Substitutions in an antibody Fv against a 4Fe-4S ferredoxin-type protein

The target was a 4Fe-4S ferredoxin-type domain-containing protein from Alphaproteobacteria, possibly a single domain of it: MTLERISAEAAASALIVMGALHPADAAGTVVLLGTGPGFWPVFSAAQEYGDGQRDPVDRWSKRVIGAIAANLGAETAFPSDGPPYPPFIAWALASGRFHTSPVGMMVHDQVGLMISLRGALLLPDRIDLPVADAPSPCDSCDAPCTRACPVGALAAGRAYDVDACRGYLDTAAGSACMEAGCAARLACPLSAGAARDPAQSALHMRAFLRR

Starting Fv, with heavy chain (HC) and light chain (LC) each numbered sequentially: VH: DVQLQESGPSLVKPSQTLSLTCSVTGDSITSGKWSWIRKFPGNRLEYMGYVNQGGHTAYNPSLKSRISITRDTSKNQYYLDLNSVTTEDTATYYCANLEKGYWGQGTLVTVSA VL: DIVLTQSPATLSVTPGNSVSLSCRASQSSWSSLHWYQQKSHESPRLLIKAASELASGIPSRFSGSGSGTDFTLSINSVETEDFGMYFCQQKRWFLVTFGGGTKLEIK

Structure prediction before any mutation:
């Protein structure tokens, strides 16, 4: 079992390996999966997209990642499994591929602020993992994410003002965010690596507004 | 509605292989994790291992050299083989699916000369 | 590995009284803790899932509480059919661990 094989299995379903780690509290390996380039055509053709039921991306993720796990002999964990919830933020940071951004959200070395973690594979063995000790990409960045939110709900050194964001999204002026996604996330130079379809961003924004 | 039933010998000699069958009705063994668990005379429970929906297995490390869990999806059955048994393997053996809350009735297996 | 320590090992009680059974994990985990009952000559049955959620068909005199490393099963007004063994169980990745059990007995 190699990380390259796992990456190939995930890519067949338009998922990418977002990071991997050897957890301190268990023998084995955690492999984090999320959406990457090419996700939207695959998801928008899936039964979960068109069936009118709640949480289509979560249901798609559980079906697809569950199938990958079964093929590989892995267990799964999902961000919605709880309470108690699997520690996805701690796992992401421990992988060395995620860092805290100036606006408090995680930033990923490939997809920037356009992070959509869908699940994790839990492997029984410690597989070989690449060294991931690069410094935060934000250390040398001008931090455009701190200036991009039209209502300042995301800004440097502040807690995310969720109520200000939701209030703005309910207005006609907020339709740009609803249709294209979070302006702060879009401002990150690394977010281009996600090649995020605006339709995917719109879906995530609608889910966010519903809570 | 869902039933798990253990079957196999009640007496096994030391050094032989203990072989048990779990017959499942009312649900498919191709969904979820199907386990073997045993209870020793002192009421201690020990998780032995499972076979999952993809046919992959995981075993308790204390048993890893002696245990095999297999399945036959056409019969909706899964199996336990425990090699090289000793008198300390005397226990009541259960098949179970812990995620779904299913347990068999258990079968006592005595290992004695 | 997580060790689940149950106390007391044996608990004698008169029917009608209330009791609490303790399960302590050697370390905290994100996996849910469950409680099982096993009466003589029966298979174990699930009582409480996820520390506090009553399983289907279980009487309301049973309740569970706790988080982290300390968990409690409570039986309000013990009935004669409640005597038997009680086990806590925690799943962690591929490993399932049971506590050593508490025997609930009359008097």
């Amino acid at each position: 079992m190699t990380l390259e094989r796992i990456s190939a299995e995930a890519a067949a379903s338009a998922l990418i390996v977002m990071g991997a780690l050897h957890p301190a509290d268990a023998a084995g390996t955690v492999v984090l999966l999320g959406t990457g380039p090419g996700f939207w055509p695959v998801f928008s053709a899936a039964q979960e997209y068109g069936d009118g039921q709640r949480d289509p991306v979560d249901r798609w993720s559980k079906r697809v990642i569950g199938a990958i796990a079964a093929n590989l002999g892995a267990e799964t964990a999902f961000p919605s499994d709880g309470p108690p919830y699997p520690p996805f933020i701690a796992w992401a940071l421990a992988s060395g591929r995620f860092h805290t951004s100036p606006v408090g959200m995680m930033v990923h070395d490939q997809v920037g602020l356009m992070i959509s973690l869908r699940g994790a594979l839990l492997l029984p063995d410690r597989i070989d993992l690449p060294v991931a000790d690069a410094p935060s990409p934000c250390d040398s960045c001008d931090a455009p994410c701190t200036r991009a939110c039209p209502v300042g709900a995301l800004a440097a050194g502040r807690a995310y003002d969720v109520d200000a964001c939701r209030g703005y999204l309910d207005t006609a002026a907020g339709s740009a965010c609803m249709e294209a996604g979070c302006a702060a996330r879009l401002a990150c130079p690394l977010s281009a690596g996600a090649a995020r379809d605006p339709a995917q961003s719109a879906l995530h924004m609608r889910a966010f507004l519903r809570r | 509605d869902v039933q798990l039933q253990e079957s196999g010998p009640s007496l096994v000699k030391p050094s032989q292989t203990l072989s048990l069958t779990c017959s499942v009705t009312g649900d498919s063994i191709t969904s979820g994790k199907w386990s073997w668990i045993r209870k020793f005379p002192g009421n201690r429970l020990e998780y032995m291992g499972y076979v999952n929906q993809g046919g992959h297995t995981a075993y308790n490390p204390s048993l890893k050299s002696r245990i095999s869990i297999t399945r036959d999806t056409s019969k909706n059955q899964y199996y336990l083989d425990l090699n090289s048994v000793t008198t300390e393997d005397t226990a009541t053996y259960y098949c179970a699916n812990l995620e779904k809350g299913y347990w068999g009735q258990g079968t006592l297996v005595t290992v004695s000369a | 590995d997580i060790v689940l320590t149950q106390s007391p090992a044996t608990l004698s009680v008169t029917p009608g009284n209330s009791v609490s059974l303790s399960c302590r994990a050697s370390q905290s985990s994100w996996s849910s803790l469950h409680w099982y009952q096993q009466k003589s000559h029966e298979s174990p049955r699930l009582l409480i899932k996820a520390a506090s959620e009553l399983a289907s068909g279980i009487p309301s005199r049973f309740s569970g509480s706790g988080s982290g490393t300390d968990f409690t099963l409570s039986i309000n007004s013990v009935e004669t059919e409640d005597f038997g063994m009680y086990f806590c169980q925690q799943k962690r990745w591929f490993l399932v661990t049971f506590g050593g059990g508490t025997k609930l007995e009359i008097k």

All structures and outcomes here were predicted by a structural model and, however plausible, were not verified by measurement.

Round 1. LC Ser31Pro and Ser32Phe replaced serines in CDR-L1 that grazed target Pro84 and, for Ser32, also Pro83. The pair was predicted to weaken binding, and the starting design remained the running best. The complex could not be modelled reliably, so any blame on proline's rigidity or phenylalanine's bulk was conjecture.

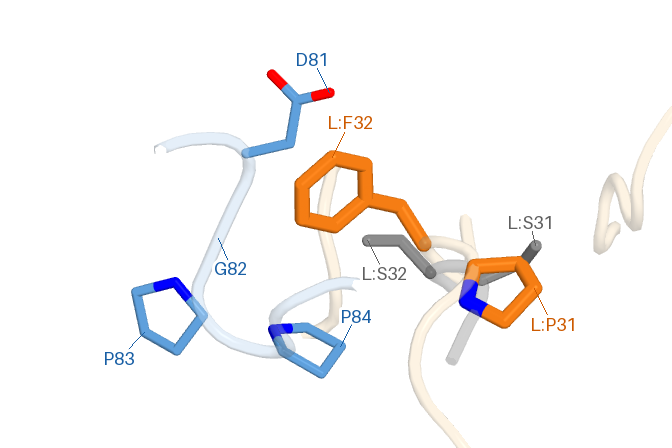
LC Ser31Pro and Ser32Phe near target Pro83 and Pro84, with old side chains gray, new ones orange and target residues blue. In every panel, a dashed line is a polar contact in that particular model; some don't hold up in repeat predictions, and the text doesn't count them.

Round 2. LC Gln27Arg changed a residue that brushed target Asp25, and LC Phe94Tyr changed a CDR-L3 ring lying against target Glu75, Leu122, Leu123 and Pro124. Predicted affinity decreased, and both were dropped. Again no dependable binding geometry emerged. A hydroxyl might have suited that largely nonpolar patch poorly, but its effect could not be separated from the arginine's.

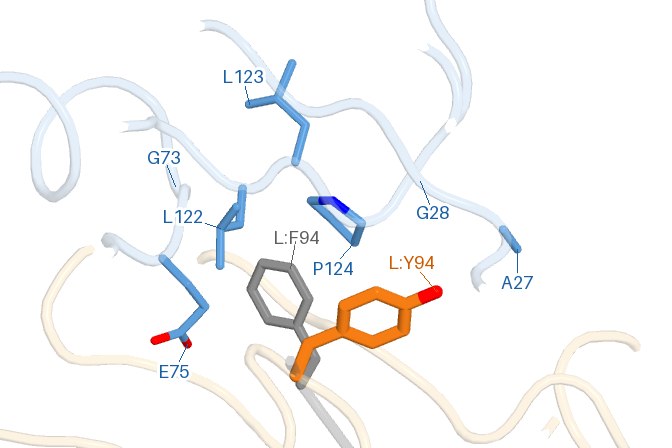
LC Phe94Tyr with target Glu75, Leu122, Leu123 and Pro124.

Round 3. LC Arg92Tyr and Trp93Phe altered neighbors in CDR-L3. The arginine had formed a salt bridge and a backbone hydrogen bond with target Asp25, while the tryptophan had rested on target Pro23, Ala26, Val30 and Leu122. By the model, this variant was far more likely to bind, and it became the running best. Tyr92 hydrogen-bonded to Asp25 and packed against it and Ala26. Phe93 kept the old partners and reached target Trp91, and LC Asp1 gained a backbone hydrogen bond to Asp25. Tyrosine's combination of a flat surface and a donor may have outweighed the lost charge, although neither substitution was tested alone.

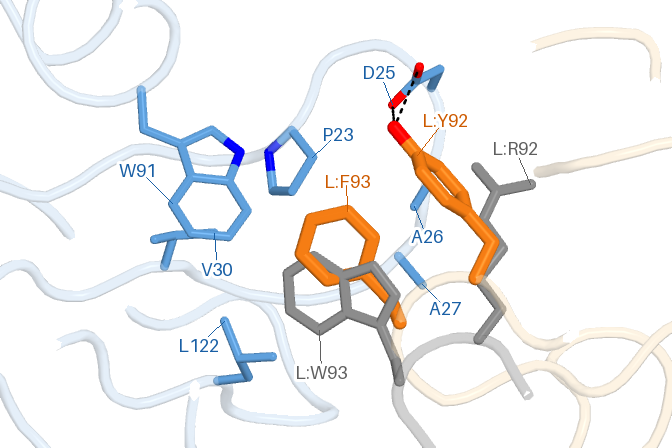
LC Arg92Tyr and Trp93Phe among target Pro23, Asp25, Ala26, Val30, Trp91 and Leu122.

Round 4. LC Trp30Ala removed a CDR-L1 ring that covered target Pro86, Pro87 and Trp91, while LC Phe94Leu changed the residue against target Glu75 and Leu122 to Pro124. The pair was predicted to be harmless but no improvement, and was not kept. Ala30 touched only Pro86, Leu94 lost Leu123, and the target lost polar links to LC Lys91 and Tyr92. A new hydrogen bond from HC Asn52 to Glu75 may have compensated in part, but the contacts did not readily explain the tolerance.

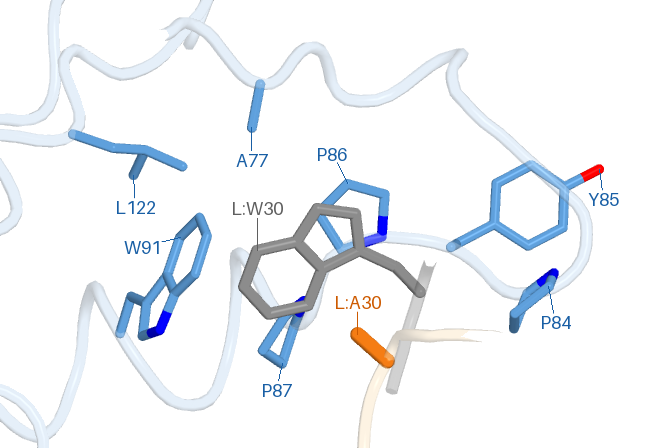
LC Trp30Ala beside target Pro86, Pro87 and Trp91.

Round 5. HC Ala58Val enlarged a CDR-H2 residue that rested on target Pro124, and LC Ser31Phe replaced a serine that by then had no lasting contact. Predicted affinity increased, and both were carried forward. Val58 made no stable contact, Phe31 only skimmed target Pro84, and the LC Asp1 hydrogen bond disappeared. These contacts did not account for the gain.

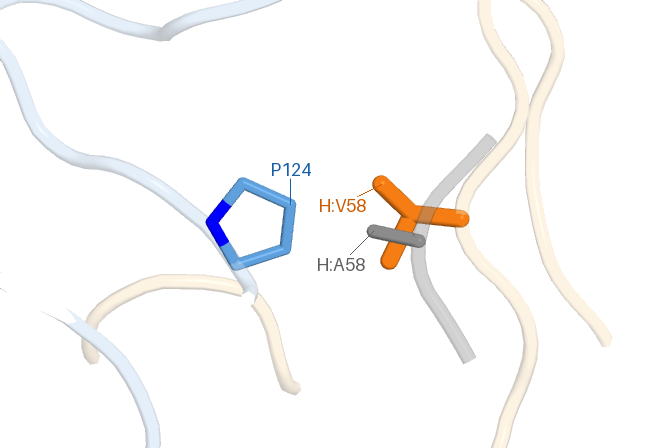
HC Ala58Val near target Pro124.

Round 6. HC Tyr50Leu in CDR-H2 and LC Tyr92Phe removed the hydroxyls from tyrosines hydrogen-bonded to target Glu75 and Asp25, respectively. The combination was predicted to be harmful and was set aside. Leu50 fell out of contact, while Phe92 packed on Asp25 and Ala26 without the bond. Although HC His56 gained contacts with target Asn71 and Leu72, the result suggested that at least one carboxylate benefited from its donor.

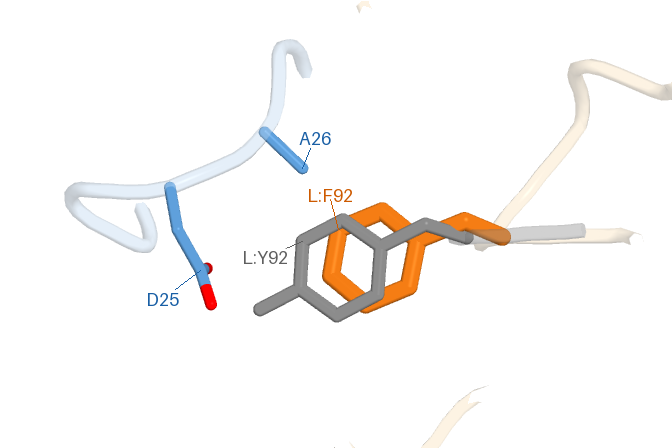
LC Tyr92Phe beside target Asp25 and Ala26.

Round 7. LC Lys91Arg exchanged a CDR-L3 residue salt-bridged to target Glu75, and LC Phe94Ile replaced the ring against target Glu75 and Leu122 to Pro124. Predicted affinity fell sharply, leaving the running best unchanged. Arg91 preserved the salt bridge and HC Lys64 formed another with target Asp125, but Ile94 lost Leu123 and Pro124. A β-branched side chain may have covered this patch poorly, though arginine could also have contributed.

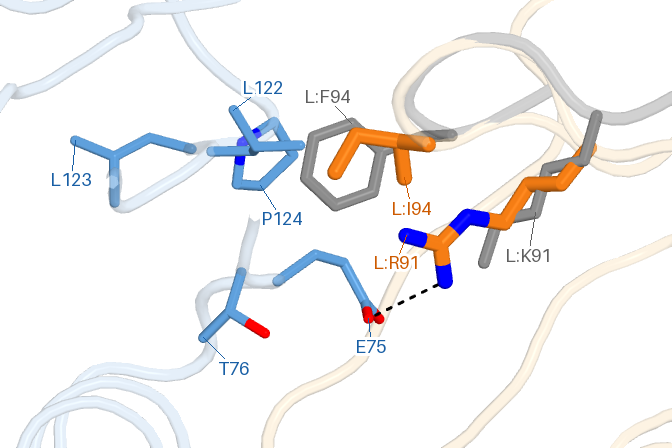
LC Lys91Arg and Phe94Ile with target Glu75, Leu122, Leu123 and Pro124.

Round 8. LC Phe94Ile was tried again at the same patch, now with LC Gln27Tyr, where glutamine had lightly touched target Asp25. The model made this variant much less likely to bind, and it was discarded. Tyr27 remained peripheral and Ile94 kept all of phenylalanine's partners, so the contacts offered no explanation. Isoleucine's presence in both this loss and the previous one nevertheless pointed toward a poor fit.

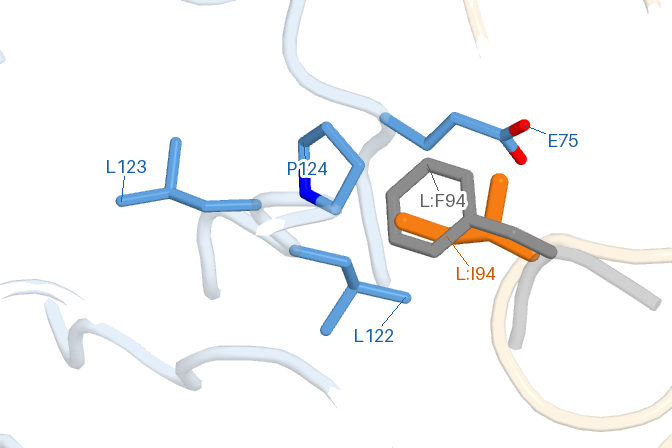
LC Phe94Ile against target Glu75, Leu122, Leu123 and Pro124.

Round 9. HC Gln53Ile and LC Phe31Ile changed residues that grazed target Ala70 and Pro84, respectively, while LC Tyr92Met replaced the ring bonded to target Asp25. Together they were predicted to weaken binding greatly, and none was retained. Ile53 packed on Ala70, but Ile31 lost contact and Met92 merely brushed Asp25 and Ala26. Losing both tyrosine's hydrogen bond and its packing was a plausible cause.

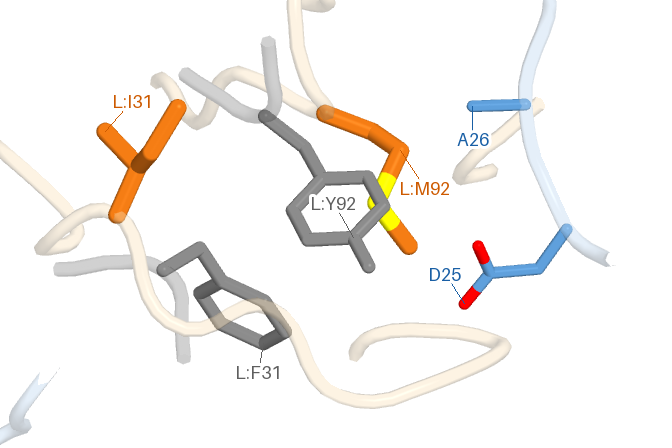
LC Phe31Ile and Tyr92Met, shown with target Asp25 and Ala26.

Round 10. HC Lys100Glu in CDR-H3, LC Ser32Ala and LC Leu95Asp all changed residues with no persistent target contact. The set was predicted to be helpful and entered the running best. The new residues made no steady contacts either. Any benefit was presumably indirect, perhaps through loop conformation or overall charge.

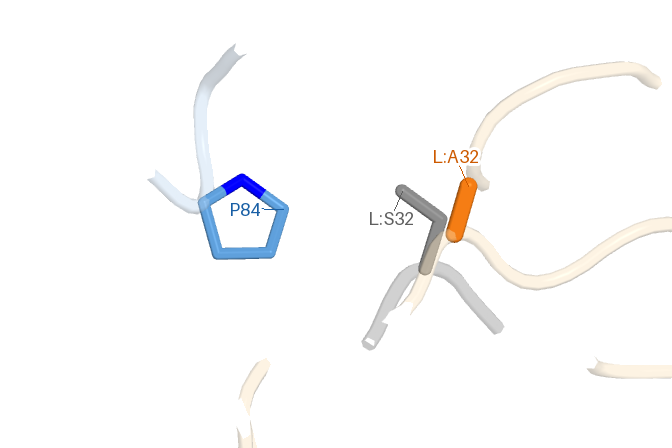
LC Ser32Ala near target Pro84.

Round 11. HC Tyr50Arg and LC Tyr92Trp replaced the donors to target Glu75 and Asp25, and LC Phe94Ser removed the ring against target Glu75 and Leu122 to Pro124. Predicted affinity decreased steeply, and the running best stood. Arg50 and HC Lys33 formed salt bridges with Glu75, although HC Glu99 also came close to that like charge. Trp92 bonded to the backbone of Asp25 and reached target Trp91, while Ser94 lost contact altogether. The added salt bridges apparently could not offset the other changes, of which the uncovered nonpolar patch was a likely cost.

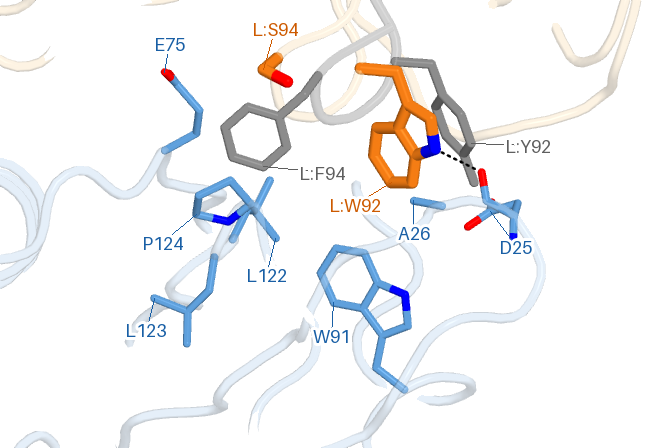
LC Tyr92Trp and Phe94Ser with target Asp25, Glu75, Trp91 and Leu122 to Pro124.

Round 12. HC Gly32Leu in CDR-H1 and HC Gly101Ala in CDR-H3 replaced glycines that lay clear of the target. LC Phe93Trp restored the original residue where phenylalanine had touched target Pro23, Ala26, Val30, Trp91 and Leu122. The trio was predicted to strengthen binding and was carried forward. Trp93 gave up Trp91 but extended to target Gly28 and Thr29. HC Lys33 formed a salt bridge with target Glu75, and HC Asn52 bonded to the backbone of target Ala70. Leu32 and Ala101 stayed out of contact, so the gain may have come from the broader ring, stiffer HC loops, or both.

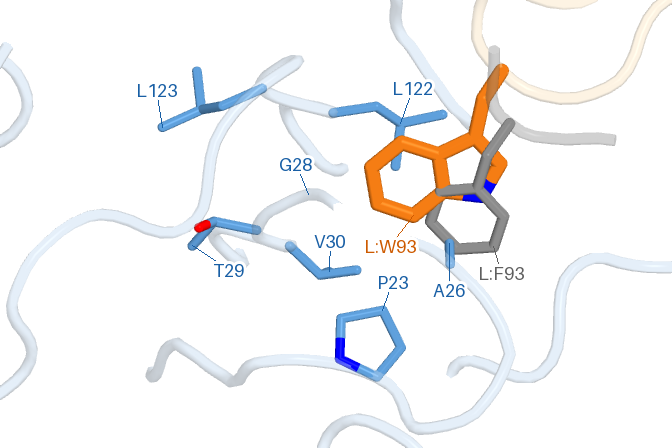
LC Phe93Trp among target Pro23, Ala26, Gly28, Thr29, Val30 and Leu122.

Round 13. HC Gly54Ala changed a CDR-H2 residue just touching target Ala70, and LC Ser29Asn changed one just touching target Asp25 and Pro84. Predicted affinity was about the same, and neither was adopted. Both contacts remained glancing, with Ala54 also brushing target Asn71, as might be expected of small changes at the rim.

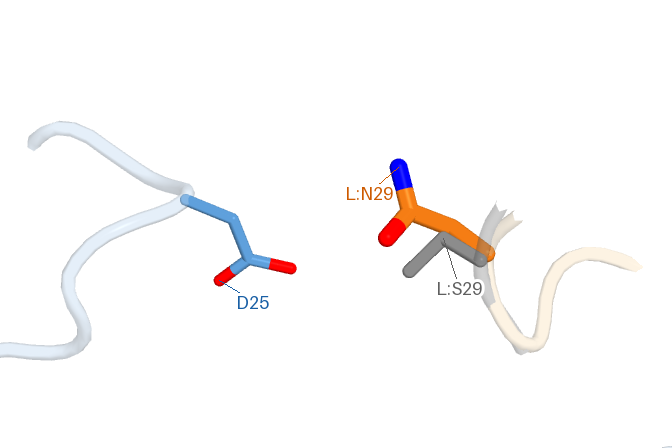
LC Ser29Asn near target Asp25.

Round 14. HC Lys33Arg exchanged a salt-bridge partner of target Glu75, and LC Trp93Gln replaced the ring spanning target Pro23, Ala26, Gly28 to Val30 and Leu122. The pair was predicted to be very harmful and was dropped. Arg33 kept the salt bridge, whereas Gln93 held only Leu122. The likelier cause was that a flexible, polar side chain could not cover a surface that either aromatic ring had occupied.

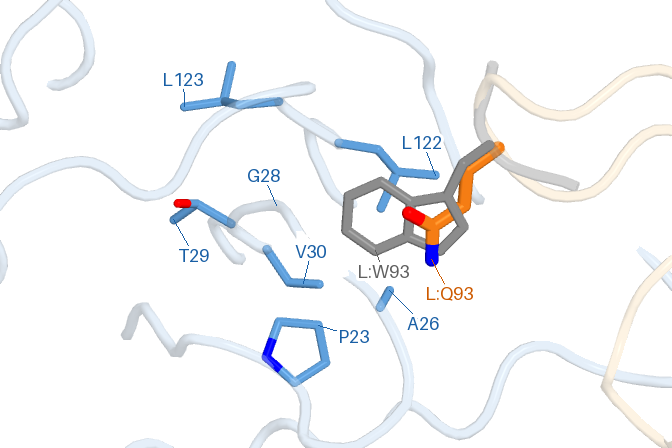
LC Trp93Gln with target Pro23, Ala26, Gly28, Thr29, Val30 and Leu122.

Round 15. LC Lys91Glu reversed the charge of a residue salt-bridged to target Glu75, and LC Phe94Leu replaced the ring then touching target Ala74, Glu75 and Leu122 to Pro124. By the model, binding became far less likely, and the running best was retained. Glu91 lost contact, Leu94 kept only Glu75 and Pro124, and HC Asn52 and His56 lost their hydrogen bonds to the target backbone. Since leucine had been tolerated in round 4, albeit with a different partner substitution, placing an acid near Glu75 was the stronger suspect.

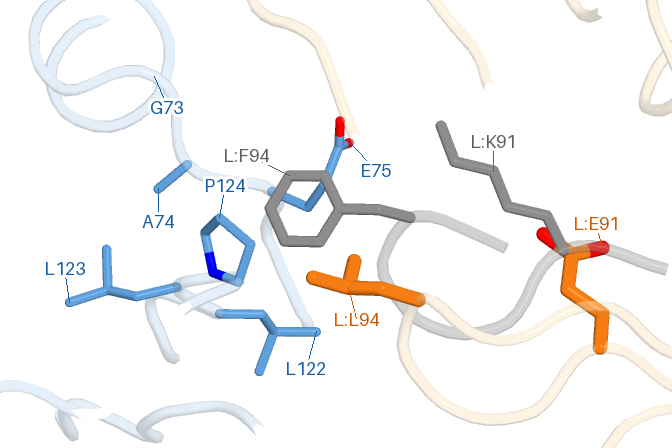
LC Lys91Glu and Phe94Leu with target Ala74, Glu75 and Leu122 to Pro124.

The best design overall came from round 12. It had a confidently modelled interface and was predicted to be far more likely to bind than the start. It carried HC Gly32Leu, Ala58Val, Lys100Glu and Gly101Ala, with LC Ser31Phe, Ser32Ala, Arg92Tyr and Leu95Asp.

Final sequence: VH: DVQLQESGPSLVKPSQTLSLTCSVTGDSITSLKWSWIRKFPGNRLEYMGYVNQGGHTVYNPSLKSRISITRDTSKNQYYLDLNSVTTEDTATYYCANLEEAYWGQGTLVTVSA VL: DIVLTQSPATLSVTPGNSVSLSCRASQSSWFALHWYQQKSHESPRLLIKAASELASGIPSRFSGSGSGTDFTLSINSVETEDFGMYFCQQKYWFDVTFGGGTKLEIK

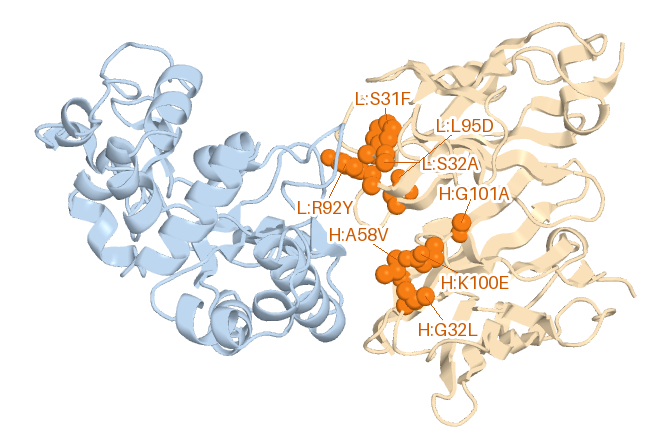
The final complex, with the target pale blue, the binder pale orange and side chains that differ from the start as orange spheres.

For this target, the predictions favored an aromatic CDR-L3: tyrosine at LC 92 to donate a hydrogen bond to target Asp25, tryptophan or phenylalanine at LC 93 to cover target Pro23, Ala26, Val30 and Leu122, and phenylalanine at LC 94 against target Leu122 to Pro124. They also favored positive charges and a donor around target Glu75, supplied by HC Lys33, LC Lys91 and HC Tyr50. HC Asn52 and His56 bonded to the target backbone at Ala70 and Asn71, while LC Trp30 covered target Pro86, Pro87 and Trp91 but appeared more dispensable. Although every substitution was tested in combination, the predictions argued against an acid at LC 91, losing the tyrosines at HC 50 and LC 92, glutamine at LC 93, and isoleucine or polar groups at LC 94.